# Mutating an antibody Fv against an XRE-family regulator

The binder covers a largely helical surface on an Amycolatopsis transcriptional regulator with an XRE-family HTH domain. One stretch offers a patch of alanines flanked by polar and charged side chains; another presents a tryptophan among glutamate, glutamine and arginine.

Target sequence: MHEATPELGAALRAARKNAHWGVRELARRVGVHPAVISSWELGHRTPKPLDVAGILGALGVVGEQRQWILRMALTADLDRSLPGG

Starting heavy-chain (HC) and light-chain (LC) variable domains: VH: DVQLQESGPSLVKPSQTLSLTCSVTGDSVSRRYWSWIRKFPGNRLEYMGYVDFLGETFYNPSLKSRISITRDTSKNQYYLDLNSVTTEDTATYYCANGGLSYWGQGTLVTVSA VL: DIVLTQSPATLSVTPGNSVSLSCRASQSVNWFLHWYQQKSHESPRLLIKYVDTRDSGIPSRFRGRGRGTRFRLSINSVETEDFGMYFCQQRGYGNTTFGGGTKLEIK

Here is the predicted structure of the unmutated complex.
């Protein structure tokens, strides 16, 4: 698996920490179990682009930073959906 | 493992076009962002631009009238063309992925009469 | 463009000592700040992504911190292999930009 999923997870964790939110609060706001947030941030699972959009919306991430993370999410989703390396 | 390798001339005359190729193995050029970066004498790094997985480009505004980044997905390569070069374009040129986590070895291009 | 100002330009250190390198942005880059190492005759190597997350295989003596406009890279107990150039890089706004670099050299 290429580096897209761990990089996406690191970006999401950084976004949450920058907003001063805990994992449980983010999980509640986006409607998933806290373990799901943790697994996404650690790169153990790849969130769908819609899940990423929801997280970024909840955290107030806008503009070019939002677009960059969403592009990363699309790349990670393509890696999961296609045969590769 | 993703690997990138730059190739092209090491010497280019002023006013000509500098053309470089990046050959990619271990990943598909069609699936990712791919970047060009250069390092001037004196260790200054400059991001030049990228081509994305849709074939769309972004160029550093300081270069936008002179730069072209293209790709050939059948050869798994992407390219840099820099027009109307001067001695100030002398630098080591690197190809890299969009996240700048995989870099080629770099190729020194000297612009000299 | 966002200007990244690194200081000092050169840092001389005896192996075994710890150092801290500074990167300051002309406007907030939030957490979109990364650190690269470039040794002589090598390509840049990603060290730290998103302020404080080490890339795979990077030794724990490298630590990043900061937010907004002020960022630091710490290297605990500098080893001889650590000498070289260090660059910060942002991709938070518009064009990607790099800092001017800090040269870490033996004292």
């Amino acid at each position: 698996m290429h580096e897209a999923t761990p990089e996406l997870g690191a970006a999401l964790r950084a976004a949450r920490k920058n907003a001063h939110w805990g994992v449980r609060e983010l999980a509640r706001r986006v409607g998933v179990h806290p373990a799901v947030i943790s697994s996404w941030e650690l790169g153990h699972r790849t969130p769908k682009p819609l899940d990423v959009a929801g997280i970024l919306g909840a955290l107030g991430v806008v503009g070019e930073q939002r677009q960059w993370i969403l592009r990363m999410a699309l790349t990670a989703d393509l890696d999961r959906s296609l045969p590769g390396g | 493992d993703v690997q990138l390798q730059e190739s092209g001339p090491s010497l280019v005359k002023p006013s000509q076009t500098l053309s470089l190729t990046c050959s990619v193995t271990g990943d598909s050029v069609s699936r990712r962002y791919w970047s060009w970066i250069r390092k001037f004498p004196g260790n200054r790094l400059e991001y030049m631009g990228y081509v994305d997985f849709l074939g769309e480009t972004f160029y550093n505004p300081s270069l936008k009238s002179r730069i072209s980044i293209t790709r050939d997905t059948s050869k798994n390569q992407y390219y840099l063309d820099l027009n109307s070069v001067t001695t100030e374009d002398t630098a080591t040129y690197y190809c890299a992925n969009g996240g700048l986590s995989y870099w080629g070895q770099g190729t020194l291009v000297t612009v000299s009469a | 463009d966002i200007v990244l100002t690194q200081s000092p330009a050169t840092l001389s250190v005896t192996p075994g000592n710890s150092v801290s390198l500074s990167c300051r942005a002309s406007q907030s880059v939030n957490w979109f700040l990364h650190w690269y190492q470039q040794k002589s005759h090598e390509s840049p190597r990603l060290l730290i992504k998103y302020v404080d997350t080490r890339d795979s295989g990077i030794p724990s003596r490298f630590r990043g911190r900061g937010r907004g406009t002020r960022f630091r890279l710490s290297i605990n107990s500098v080893e001889t292999e650590d000498f070289g150039m260090y660059f910060c890089q942002q991709r938070g706004y518009g064009n990607t930009t790099f800092g001017g670099g800090t040269k870490l050299e033996i004292k």

Numbering runs sequentially along each chain, not by an antibody scheme. All structures and outcomes here are computed, not measured.

Initially, LC W31 and Y50 cover the patch around target A14, while HC Y33, LC F32 and LC R91 surround target W68. Each candidate is compared with the reference, the best design so far.

## Candidate 1: LC N30R + LC Y50M

LC N30R + Y50M is computed to be unfavorable and is dropped. In the reference, LC N30 hydrogen-bonds to target Q65, and LC Y50 lies across target A10, A11 and A14. The candidate cannot be placed reliably, and neither mutation can be blamed alone.

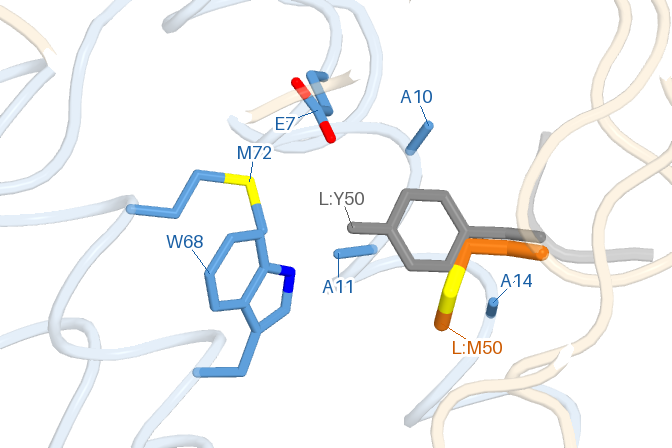
LC Y50M is overlaid on the earlier pose near target A10, A11 and A14, with the old side chain gray, the new orange and target residues blue. Here and below, any dashes link polar atoms that lie close in one sampled model; some don't hold up in repeat predictions, and the text doesn't count them.

## Candidate 2: HC R31K + LC T96Q

HC R31K + LC T96Q is computed to be neutral, so the reference stands. The lysine keeps arginine's contact with target L82 and adds a hydrogen bond to the target G85 backbone. LC Q96 grazes target W68, while LC R91 leaves that ring and pairs with target E7. These changes may offset one another.

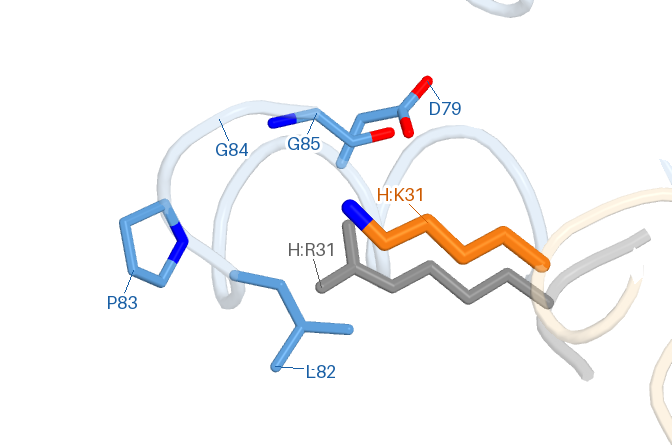
HC R31K appears beside target D79, L82 and G85.

## Candidate 3: LC W31L + LC G94F

Computed to be favorable, LC W31L + G94F becomes the reference. Leucine retains target A14 and N18, trading A15 and V61 for K17. LC F94 keeps glycine's backbone hydrogen bond to target E64 and adds packing against target E64, Q67, W68 and R71. That added burial plausibly helps, though neither mutation is isolated.

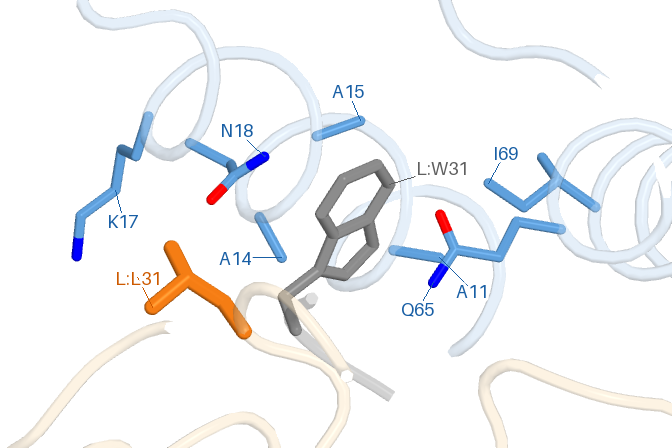
LC W31L is shown with target A14, A15, K17 and N18.

## Candidate 4: HC G98K

HC G98K is computed to be strongly unfavorable and is discarded. This CDR-H3 glycine has no persistent target contact, yet the lysine variant lacks a dependable pose. Contacts do not explain this; the loop may need glycine's small size or backbone freedom.

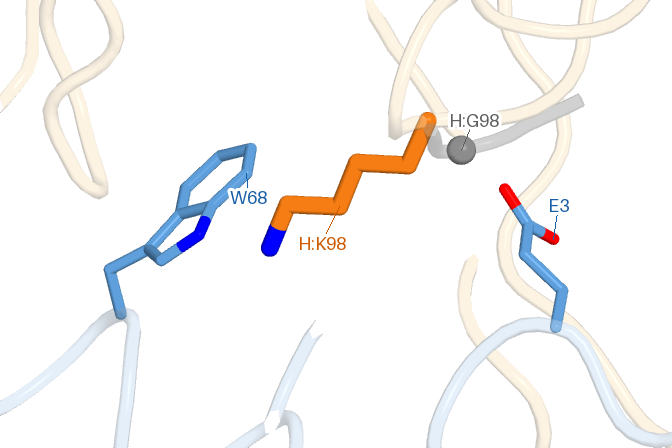
HC G98K is drawn with target E3 and W68.

## Candidate 5: HC Y33Q + LC V51A + LC F94Y

The reference stays, as HC Y33Q + LC V51A + LC F94Y is computed to be neutral. HC Q33 keeps target W68 but loses R71. LC Y94 holds target E64 and Q67 but loses W68 and R71, and LC position 51 remains out of steady contact. LC R91 returns to target W68, perhaps compensating.

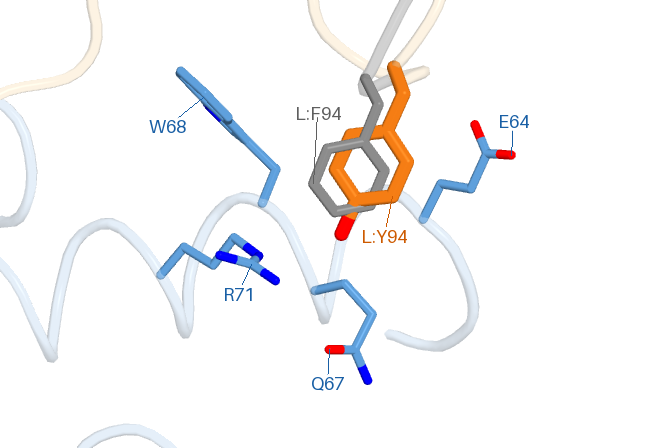
LC F94Y appears with target E64, Q67, W68 and R71.

## Candidate 6: LC L31Y

LC L31Y is computed to make little difference and is not kept. Both side chains rest against target A14, K17 and N18, so the larger ring finds no new partner from this CDR-L1 position.

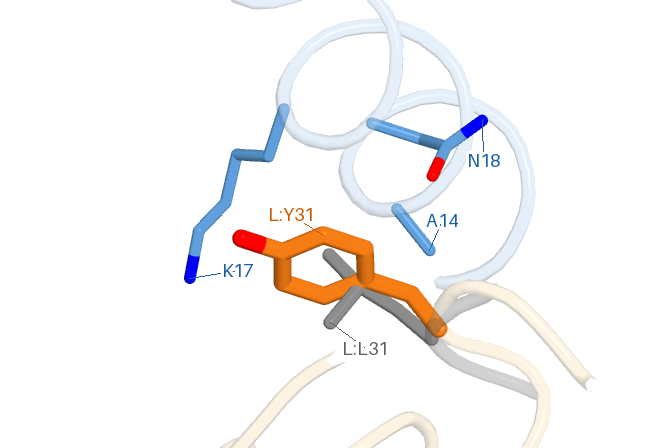
LC L31Y sits beside target A14, K17 and N18.

## Candidate 7: LC Y50I

Computed to be strongly unfavorable, LC Y50I is rejected. The CDR-L2 tyrosine covers target A10, A11 and A14, whereas the variant's placement is uncertain. Alanines leave a shallow helix face, which a broad ring probably covers better than an aliphatic chain, consistent with candidate 1.

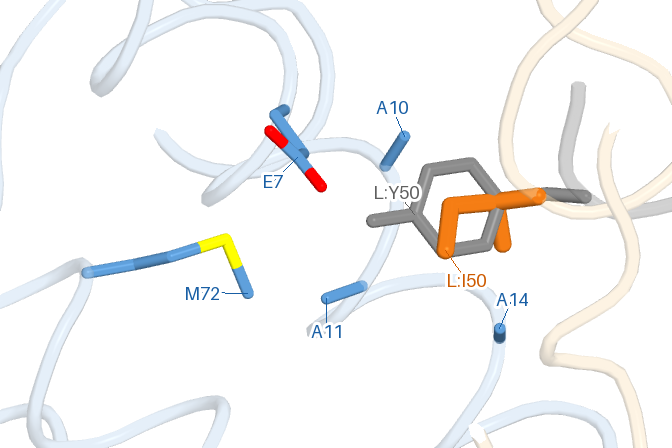
LC Y50I is shown near target A10, A11 and A14.

## Candidate 8: LC F32I

LC F32I is computed to be markedly unfavorable, leaving the reference unchanged. The CDR-L1 phenylalanine contacts target Q65 and I69; with isoleucine, no trustworthy arrangement emerges. A shorter, β-branched side chain may fail to fill the ring's space.

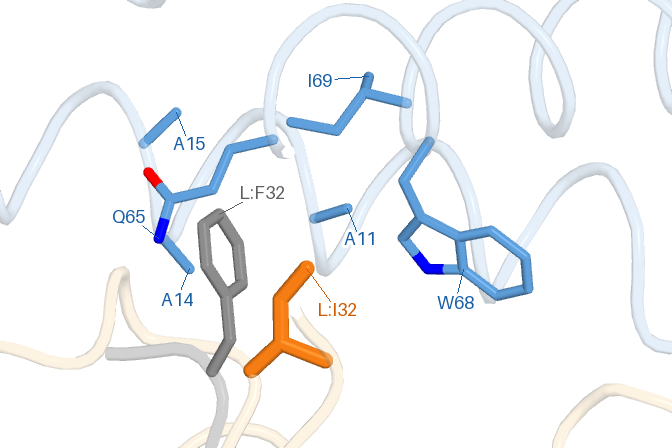
LC F32I is overlaid on the earlier pose near target Q65, W68 and I69.

## Candidate 9: HC F53K

HC F53K is computed to be unfavorable and is set aside. In CDR-H2, phenylalanine lies against target L74, T75 and L78. Lysine keeps target T75 and forms a salt bridge with D79 but loses both leucines. The charge pair apparently cannot replace that hydrophobic packing.

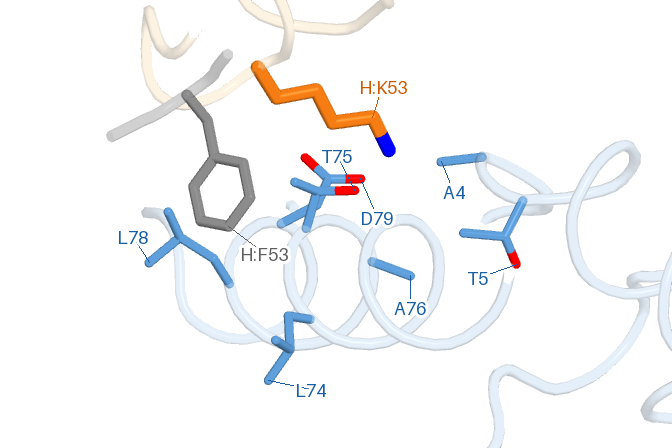
HC F53K appears with target L74, T75, L78 and D79.

## Candidate 10: LC G92M

LC G92M, computed to be favorable, is carried forward. The CDR-L3 glycine only brushes target E64 and Q65, and methionine adds an equally faint touch on target W68. These contacts explain little; replacing glycine might steady the loop.

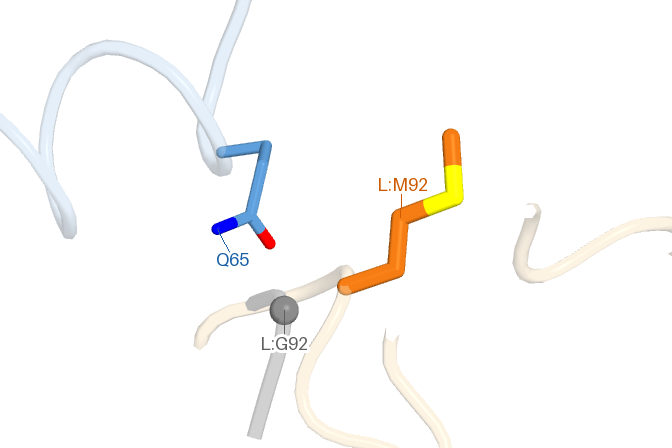
LC G92M is drawn beside target Q65.

## Candidate 11: LC F32Y

The reference takes on LC F32Y, which is computed to be favorable. Either ring contacts target Q65, and LC R91 now regains target W68. Unlike isoleucine, tyrosine preserves the aromatic shape. Its hydroxyl may suit the polar surroundings, although no new hydrogen bond appears.

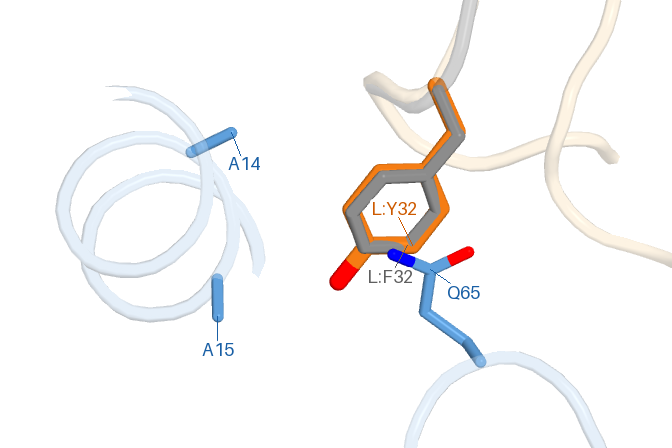
LC F32Y is shown with target A14, A15 and Q65.

## Candidate 12: HC G99T

HC G99T is computed to be favorable and is retained. Glycine scarcely reaches target E7, whereas threonine packs against it, plausibly giving CDR-H3 a small polar foothold. Elsewhere, HC Y33 gains a hydrogen bond to target R71 and LC Y32 reaches target A14, while LC D52 loses a salt bridge with target R13.

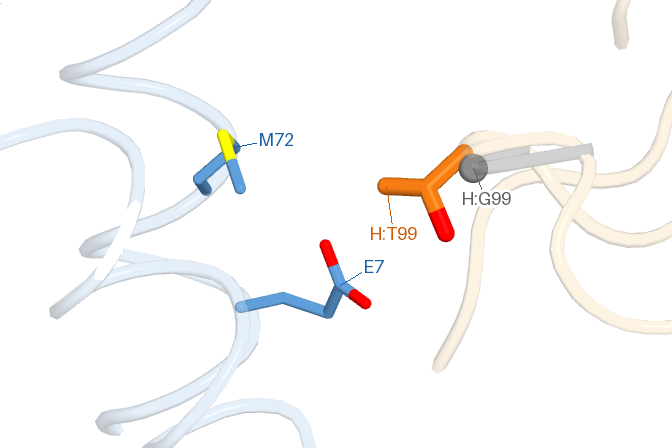
HC G99T appears near target E7 and M72.

## Candidate 13: HC T99G + LC L31Y

Together, HC T99G + LC L31Y are computed to be strongly unfavorable, and neither is kept. Glycine gives up target E7, while LC Y31 preserves leucine's contacts with target A14, K17 and N18. Candidates 6 and 12 point toward the lost threonine, though tyrosine may add a cost in this background.

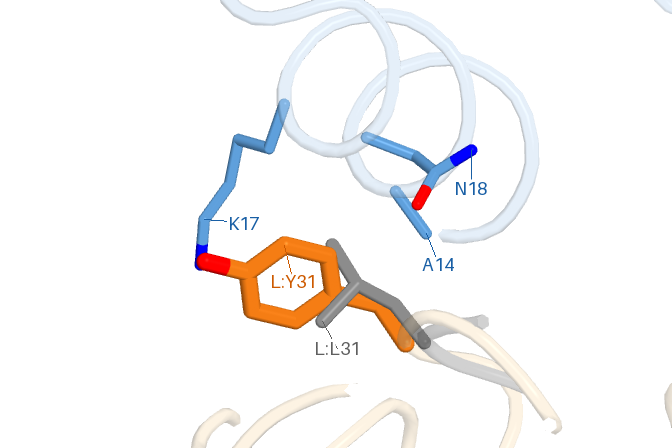
LC L31Y is drawn with target A14, K17 and N18.

## Candidate 14: LC T96Q

LC T96Q is computed to be unfavorable, so the reference holds. Threonine has no lasting target contact, and glutamine only skims target W68. Meanwhile, LC R91 loses that tryptophan, LC Y32 loses target A14 and HC Y102 loses target M1. The longer side chain may disturb more than it adds.

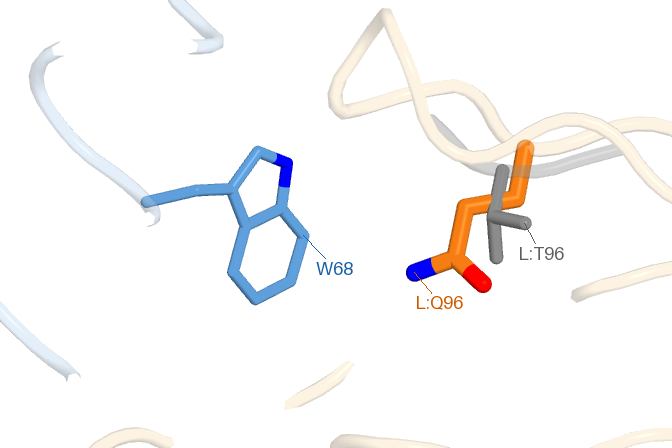
LC T96Q is shown beside target W68.

## Candidate 15: HC Y33Q + LC N30G + LC T96Q

HC Y33Q + LC N30G + LC T96Q is computed to be favorable and becomes the reference. HC Q33 hydrogen-bonds to target W68, replacing tyrosine's packing on W68 and R71 and its hydrogen bond to R71. LC Q96 now packs against target W68, and HC F53 picks up target R71 and T75.

LC G30 loosens asparagine's contact with target N18, but LC L31 gains a backbone hydrogen bond there. Since LC T96Q alone is unfavorable, the mutations seem interdependent: removing the HC ring may let both glutamines settle around the tryptophan.

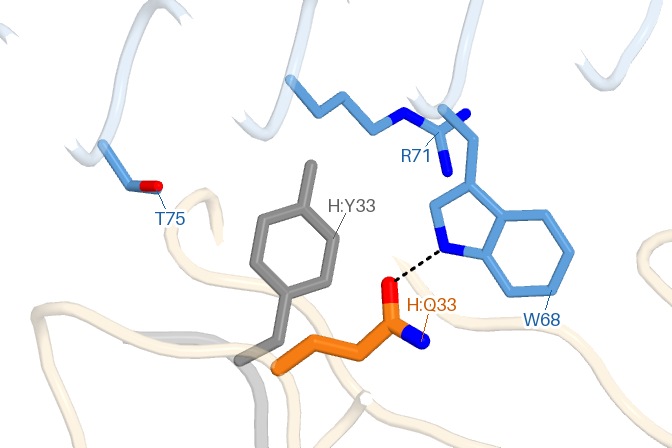
HC Y33Q appears with target W68, R71 and T75.

## Candidate 16: LC F94L

Computed to be unfavorable, LC F94L is dropped. Leucine preserves the backbone hydrogen bond to target E64 and packing on E64 and W68, but loses target Q67. The ring's longer reach probably matters.

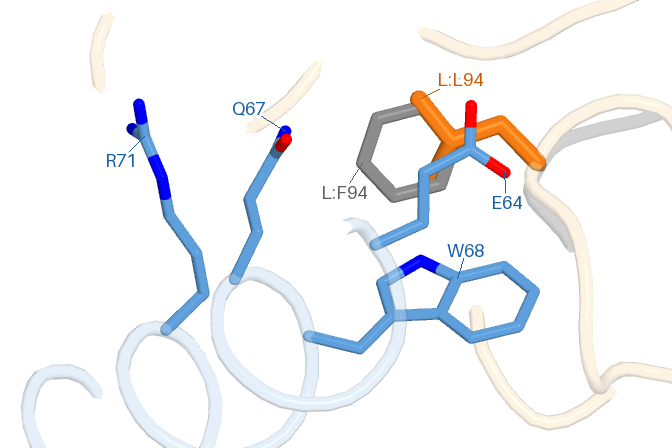
LC F94L is shown with target E64, Q67, W68 and R71.

## The resulting design

Candidate 15 is the overall best, computed to be far more favorable than the start, with a confidently predicted interface. It carries HC Y33Q + G99T and LC N30G + W31L + F32Y + G92M + G94F + T96Q.

Final sequences: VH: DVQLQESGPSLVKPSQTLSLTCSVTGDSVSRRQWSWIRKFPGNRLEYMGYVDFLGETFYNPSLKSRISITRDTSKNQYYLDLNSVTTEDTATYYCANGTLSYWGQGTLVTVSA VL: DIVLTQSPATLSVTPGNSVSLSCRASQSVGLYLHWYQQKSHESPRLLIKYVDTRDSGIPSRFRGRGRGTRFRLSINSVETEDFGMYFCQQRMYFNQTFGGGTKLEIK

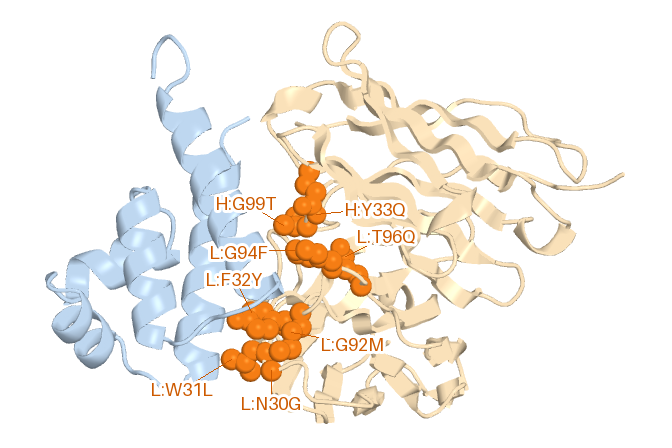
The final complex shows the target in pale blue, the binder in pale orange and mutated side chains as orange spheres.

## What this target wants from a binder

The predictions favor well-placed aromatic rings: LC Y50 over target A10, A11 and A14; LC Y32 against target Q65; LC F94 across target E64, Q67 and W68; and HC F53 on target L74 and T75.

They also favor a small polar residue, HC T99, at target E7, and methionine at LC 92, for less clear reasons. Around target W68, HC Q33 and LC Q96 are favored as a set with LC G30. Salt bridges from HC R32 to target D79 and LC D52 to target K17 flank the modelled interface, though neither is tested directly.

The predictions argue against replacing those rings with aliphatic or charged side chains, putting lysine at HC 98, or introducing LC Q96 alone.